# Recognition of an RnfH family protein by a helical minibinder

The target was an RnfH family protein from Pseudomonadota.

Target sequence: MGDALLLACCVMQSDYRLLHYDLDLVLPCTLESVLLALQSRGWIDSDQRYGYAVYGRRVKGADLLYPGDRLDCVLDLSSTPIERRRALALKRKNR

The binder was an 86-residue minibinder.

Starting sequence: MSLSLEERKKELEKLEKEFKEKVKKAVENGEEPEEILEDFLEEVAKVMELDDPEERVKWNKEIGFPLIEAGLEGFSAIIREILKNQ

Co-folded model of the target and the binder:
Amino acid sequence: MGDALLLACCVMQSDYRLLHYDLDLVLPCTLESVLLALQSRGWIDSDQRYGYAVYGRRVKGADLLYPGDRLDCVLDLSSTPIERRRALALKRKNR
Amino acid sequence: MSLSLEERKKELEKLEKEFKEKVKKAVENGEEPEEILEDFLEEVAKVMELDDPEERVKWNKEIGFPLIEAGLEGFSAIIREILKNQ
Repeated sequence: MGDALLLACCVMQSDYRLLHYDLDLVLPCTLESVLLALQSRGWIDSDQRYGYAVYGRRVKGADLLYPGDRLDCVLDLSSTPIERRRALALKRKNR
Repeated sequence: MSLSLEERKKELEKLEKEFKEKVKKAVENGEEPEEILEDFLEEVAKVMELDDPEERVKWNKEIGFPLIEAGLEGFSAIIREILKNQ
């Protein structure tokens, strides 16, 4: 696979479980392209807001990801406090 | 490099331990544990910020990534256990 390389992804689920995926992608590519690939495989929930980081550093849609990077998709807390509390309250309500 | 490898490892181990304790307290107090996760990732990135980009990539892969993965697994485990007992 000359141009397809592995990008490791860790995706936090709405129940806080961590699922690990490897994507075969033409790298480097943008975060936006990686997210489309994750969405097309059903590995990331399009209704859930995420923060994206590599090495703990935040990455944005136009930023490039390289072979050997590990993308961490965590539940996004840079939204407003009310959105975060709403999401947490909904999980508690569904018990 | 302002810190040696061993000094960075010790700092990261301290950060991870404090992070896990903060997560547990936050969830028990009904606070937002995801903010603590965001702070942890930022602090790890600061500790692993090296002047030489090639060394930064190497050390992030050898030390930073494994620590971050362990922190995420710990975060997941703590929250799921607390929610399970609710």

The site spanned target strands bearing M12, Y16, L18, H20, D72 and V74, and neighboring loops bearing Y55, G56, R57, R58 and R70. The binder met this mixed nonpolar and charged surface with its second and third helices. All structures and binding changes described here were computed from modelled interfaces, not measured. Every replacement was in the binder and was compared with the running best, initially the starting design.

## 1. L72F

The predicted outcome of L72F was a large loss of affinity. The binder's L72, in helix 3, had rested against the target's D72. With phenylalanine, no reliable binding arrangement emerged. The larger ring may have been hard to accommodate in this version of the binder.

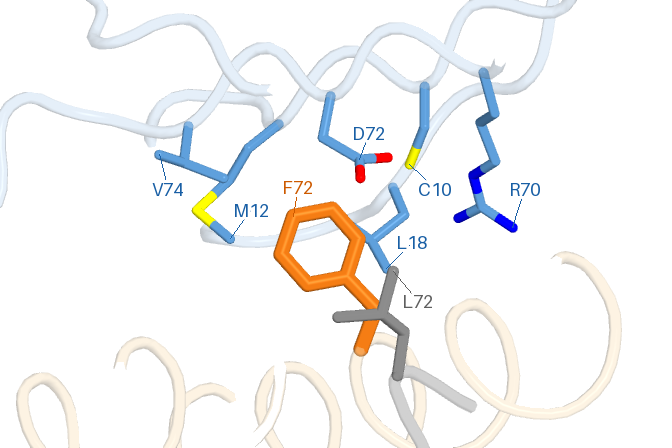
L72F near target M12, D72 and V74, with the old side chain gray, the new one orange and target residues blue. Dashes in these pictures mark polar contacts in a single prediction; only those that persist from model to model count as bonds in the text.

## 2. E69Q

If E69Q were made, binding would probably be improved. In helix 3, glutamate had formed a salt bridge with target R70, whereas the neutral glutamine only grazed target C10, L18 and H20. Elsewhere, binder E32 gained contact with target P81. These contacts did not readily explain the gain, but the salt bridge appeared dispensable. E69Q was carried forward.

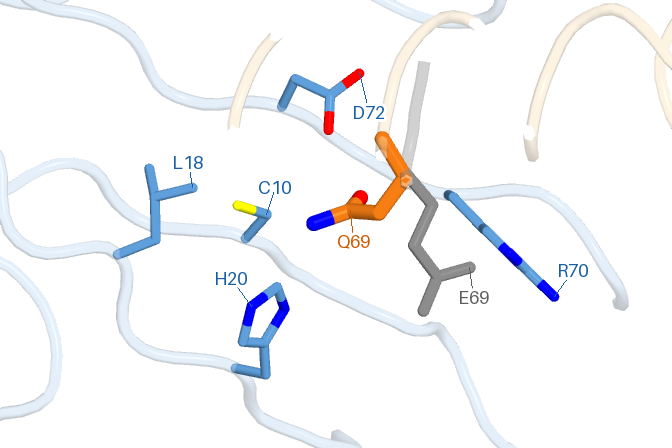
E69Q beside target C10, L18, H20 and R70.

## 3. L72F

Following L72F, now alongside Q69, the target was predicted to be bound far worse than by the running best. Leucine's packing against target D72 again gave way to an uncertain placement of the binder, so Q69 alone had not made the ring acceptable.

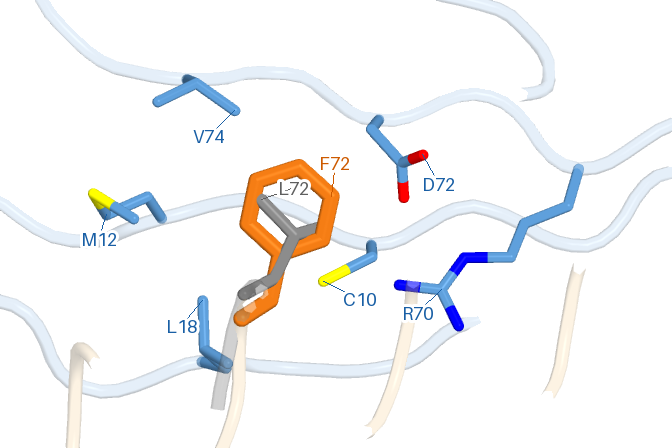
L72F near target M12, L18, D72 and V74.

## 4. L72V

For this binder, L72V was predicted to hinder binding. Valine touched target L18 instead of D72, the binder shifted, and its F65 lost contact with target D69. The shorter, branched side chain may have lacked the reach to preserve leucine's packing. Leucine stayed.

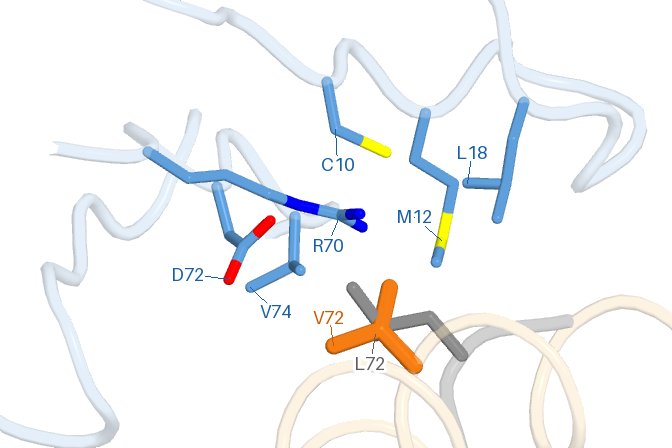
L72V near target L18, D72 and V74.

## 5. P33T

P33T was likely a major setback for binding. Neither residue, in the loop before helix 2, touched the target consistently. Yet two hydrogen bonds disappeared, from binder E34 to target Y16 and from binder E73 to target H20, despite new packing on target V74 and D15. Proline restricts the backbone and may have helped position helix 2, so its role was probably indirect.

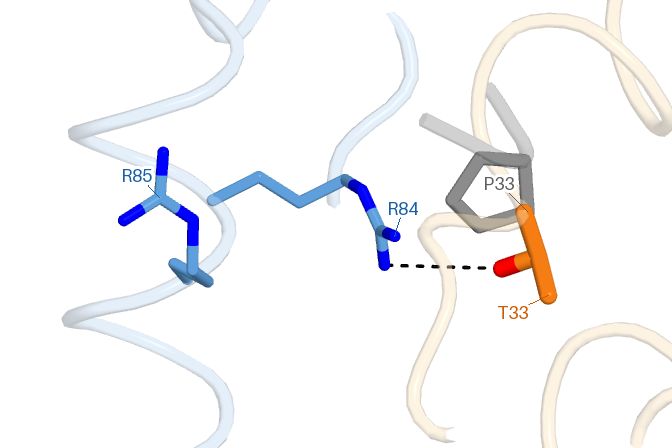
P33T with target R84 and R85.

## 6. E38L

The E38L mutant was classified as strongly affinity-reducing in the prediction. In helix 2, glutamate had formed a salt bridge with target R58 and packed against L77. Leucine lay against target R58 and V74 but could not pair with a charge. Binder E42 took up a bridge to R58, yet several other contacts were lost and binder R56 approached the similarly charged target R57. An acidic side chain seemed better suited to this arginine-bearing loop.

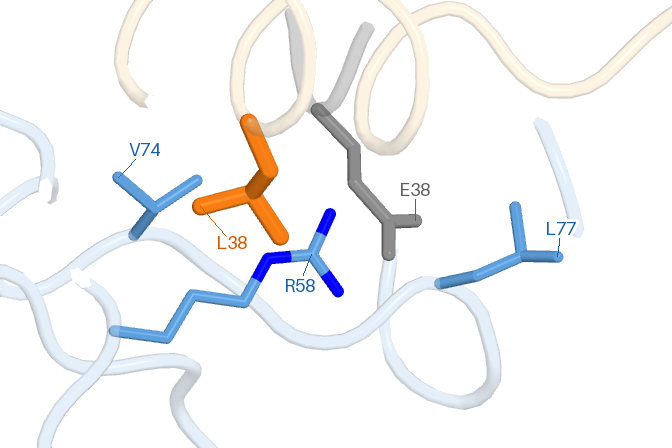
E38L beside target R58, V74 and L77.

## 7. E73N

The predicted outcome of E73N was essentially no change in affinity. Glutamate, in helix 3, had packed against target L18 and hydrogen-bonded to H20, while the shorter asparagine merely brushed both. Those interactions apparently contributed little on balance. The running best kept E73.

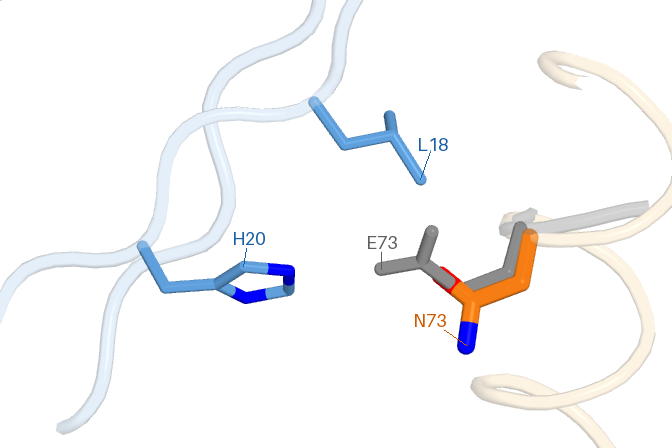
E73N near target L18 and H20, with the old binder superimposed on the new pose.

## 8. S76Y

If S76Y were made, binding would probably be severely compromised. The serine in helix 3 had hydrogen-bonded to the backbone of target Y16 and nestled against L18. The tyrosine variant could not be placed with confidence. So close an approach to a strand's backbone probably left no room for an aromatic ring.

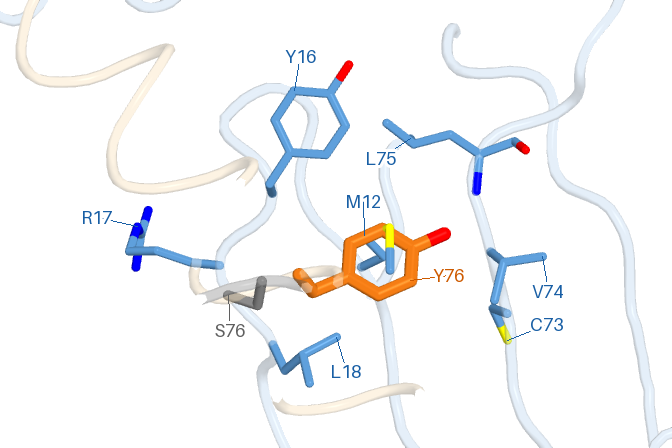
S76Y near target M12, Y16 and L18, with the variant superimposed on the earlier design's pose.

## 9. L72K + L83V + K84L

Following L72K + L83V + K84L, all in helix 3, the target was expected to be bound far worse than by the running best. Binder L72 had packed against target D72 and binder L83 against target R85, while binder K84 had skimmed target R92. The variant bound in a different arrangement, with none of the new residues in lasting contact. Lysine thus formed no stable pair with the target's aspartate, though the loss could not be assigned to any one replacement.

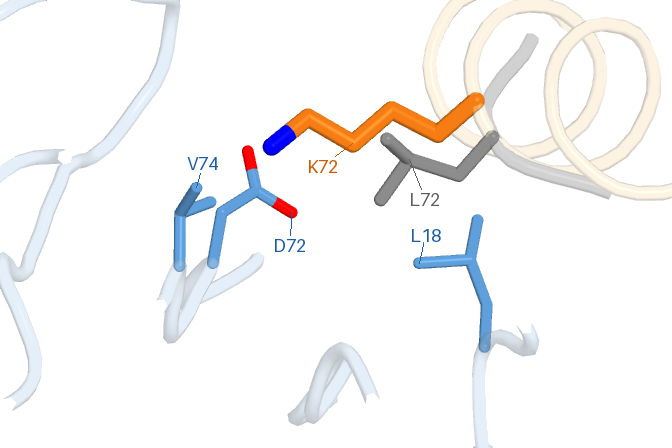
L72K near target L18, D72 and V74, with the old binder superimposed on the new pose.

## 10. Q69V

For this binder, Q69V was predicted to weaken binding. Glutamine's light contacts with target C10, L18 and H20 gave way to valine packing on R70. The binder shifted, and its E32 lost contact with target P81. A short, nonpolar side chain may have been a poorer match for the polar surroundings of H20 and R70.

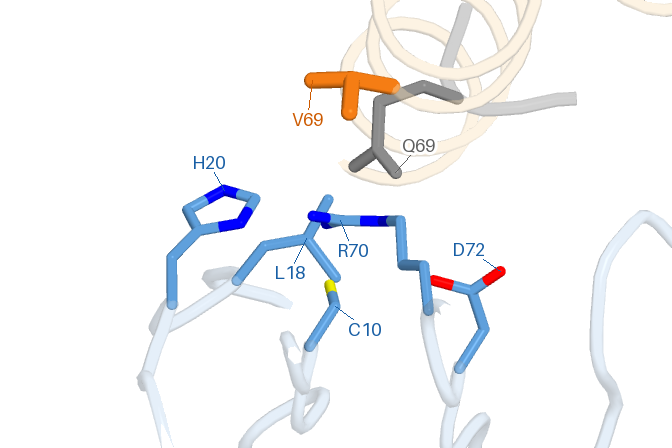
Q69V beside target L18, H20 and R70.

## 11. I68A

I68A was likely a large setback for binding. Isoleucine, in helix 3, had packed against target Y55, and with alanine the model found no dependable fit. A methyl group probably offered too little nonpolar surface to hold the tyrosine ring.

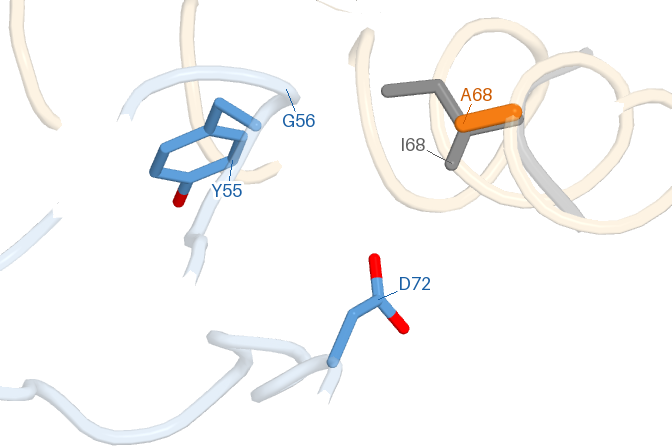
I68A near target Y55, G56 and D72.

## 12. F65D

The F65D mutant was classified as affinity-enhancing in the prediction. Phenylalanine, in helix 3, had packed against target Y55, D69 and R70. Aspartate stayed against Y55 and R70 and added a hydrogen bond to Y55, while binder L72 gained contact with target L18. A carboxylate can accept a hydrogen bond from tyrosine and complement a nearby arginine, which may have outweighed the loss of the ring. F65D joined E69Q in the running best.

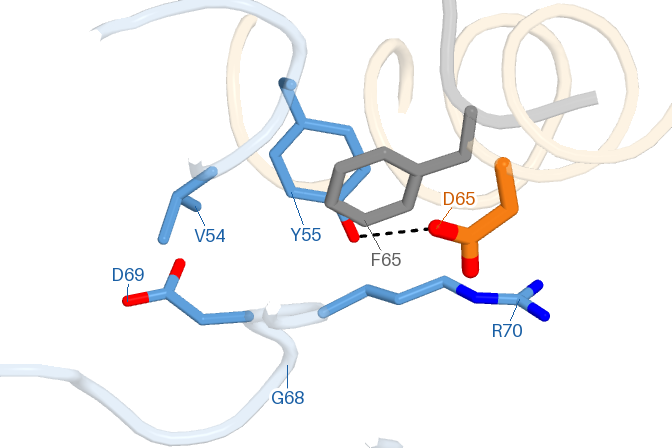
F65D beside target Y55, D69 and R70.

## 13. L15I + M48P + L72F

The predicted outcome of L15I + M48P + L72F was a gain of affinity. Position 15, in helix 1, made no lasting target contact before or after. In the loop following helix 2, proline gave up methionine's faint contact with target Y55. Where L72 had touched target L18 and D72, F72 now lay against M12, D72 and V74. The binder shifted, bringing its V44 onto target Y55 and G56 and its E49 onto R57, while its E35 left target L77.

The phenylalanine that had fared poorly twice was now accommodated, perhaps because of D65, the accompanying replacements or both. No single replacement could be credited, and all three were carried forward.

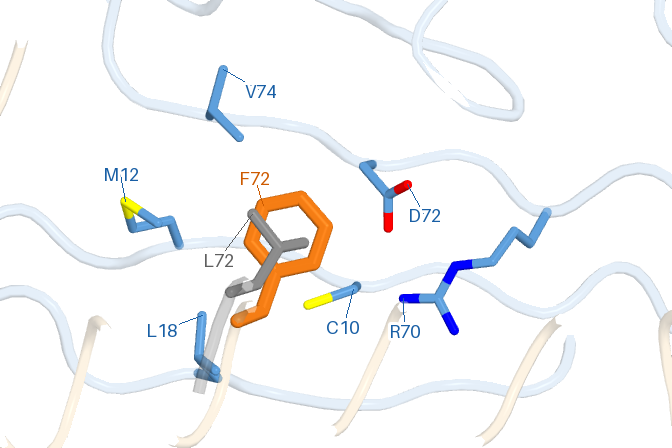
L72F near target M12, D72 and V74.

## 14. Q69Y

If Q69Y were made, binding would probably be greatly impaired. By now, Q69 hydrogen-bonded to and packed against both target H20 and R70. Tyrosine kept only the packing on H20, and other contacts vanished, including the hydrogen bond from binder N60 to target Y55. The rigid ring apparently could not bridge the two partners as a flexible amide did.

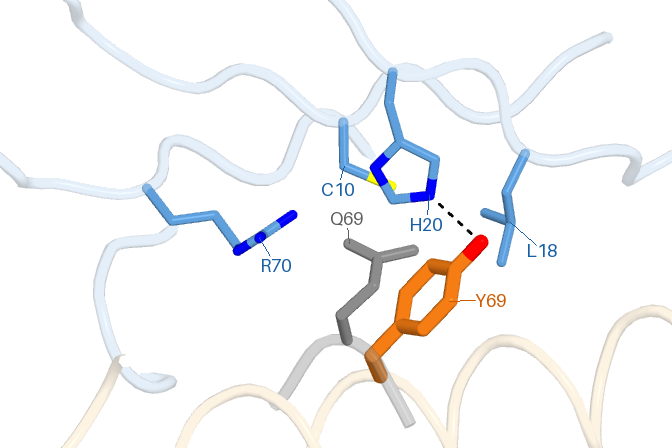
Q69Y beside target H20 and R70.

## 15. G64N

Following G64N, the target was predicted to be bound worse than by the running best. Both residues, in helix 3, only brushed target Y55. Although binder F72 gained contact with target L18, binder V44 lost Y55 and binder V57 lost target P67 and G68. Adding a side chain may have disturbed the close fit around these loops.

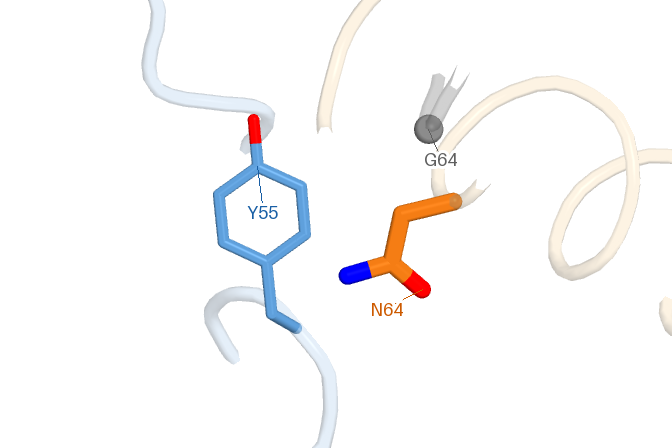
G64N beside target Y55.

## 16. N60Y

For this binder, N60Y was predicted to hinder binding severely. Asparagine, in helix 3, had hydrogen-bonded to target Y55 and the backbone of G68, packing against both residues. The tyrosine variant had no well-defined position on the target. Its ring was probably too bulky to reproduce the compact amide's bonds.

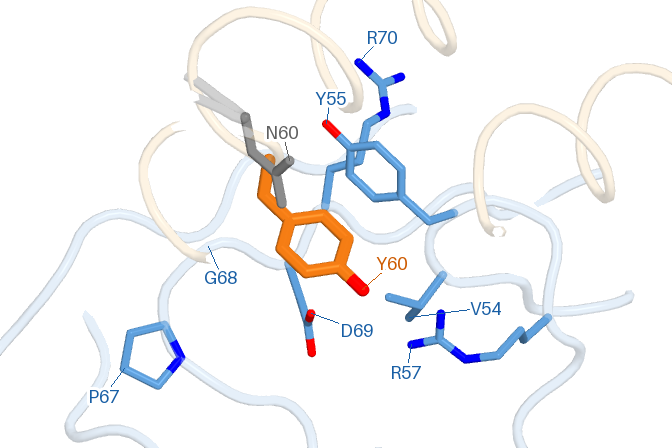
N60Y near target Y55, P67 and G68, with the variant superimposed on the earlier design's pose.

## 17. I79M

I79M was likely a wash for binding. Both side chains, late in helix 3, packed against target Y16, suggesting that either nonpolar shape served. Elsewhere, binder L83 gained contact with target D15, binder Q69 lost its packing on R70, and binder E49 neared the similarly charged target D69. Isoleucine was retained.

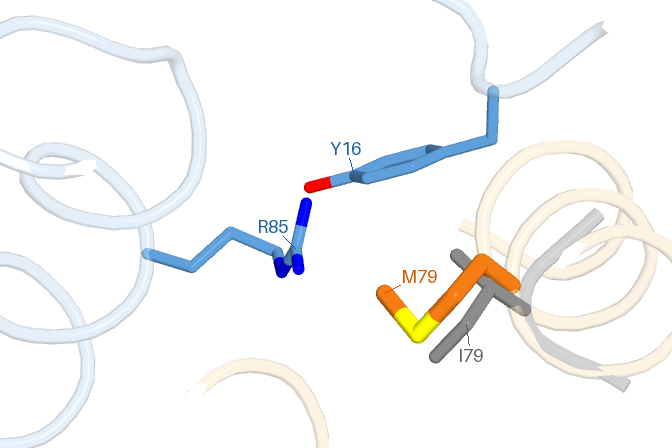
I79M with target Y16 and R85.

## What the target wants from a binder

The best design came from trial 13 and carried L15I + M48P + F65D + E69Q + L72F. It was predicted to bind far better than the starting design, through a confidently modelled interface.

Final sequence: MSLSLEERKKELEKIEKEFKEKVKKAVENGEEPEEILEDFLEEVAKVPELDDPEERVKWNKEIGDPLIQAGFEGFSAIIREILKNQ

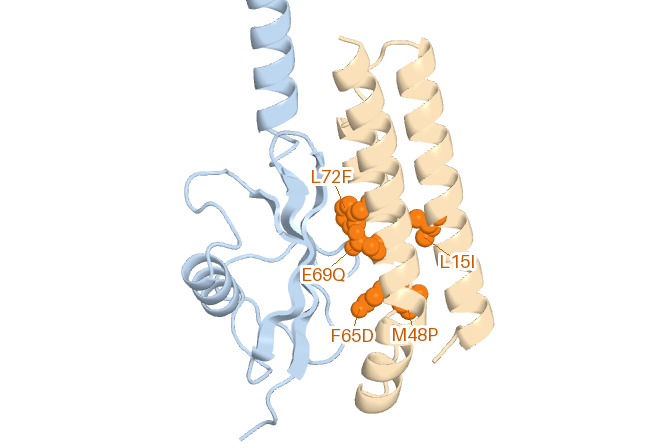
The final complex, with the target pale blue, the binder pale orange and side chains that differ from the start as orange spheres.

The predictions favored nonpolar packing framed by well-placed polar groups. Around target Y55, they favored isoleucine's bulk at binder position 68, a compact amide at 60, aspartate at 65 and glycine at 64. Target H20 and R70 were best served by glutamine at binder 69, and the strand at target Y16 by a small hydrogen-bonding serine at 76. Binder F75, I79 and L83 covered Y16, with methionine equally acceptable at 79.

In and before helix 2, the predictions favored keeping E38 and P33, while binder E32, E34 and E49 formed untested salt bridges with target arginines. Phenylalanine at binder 72 covered target M12 and V74, but was favored only in the company of I15, P48 and D65.

The predictions argued against tyrosine at binder 60, 69 or 76, shortening the side chains at 68, 69 or 72, and replacing the acid at 38 with leucine. They also cautioned against assuming that a residue without target contacts, such as P33, was free to change.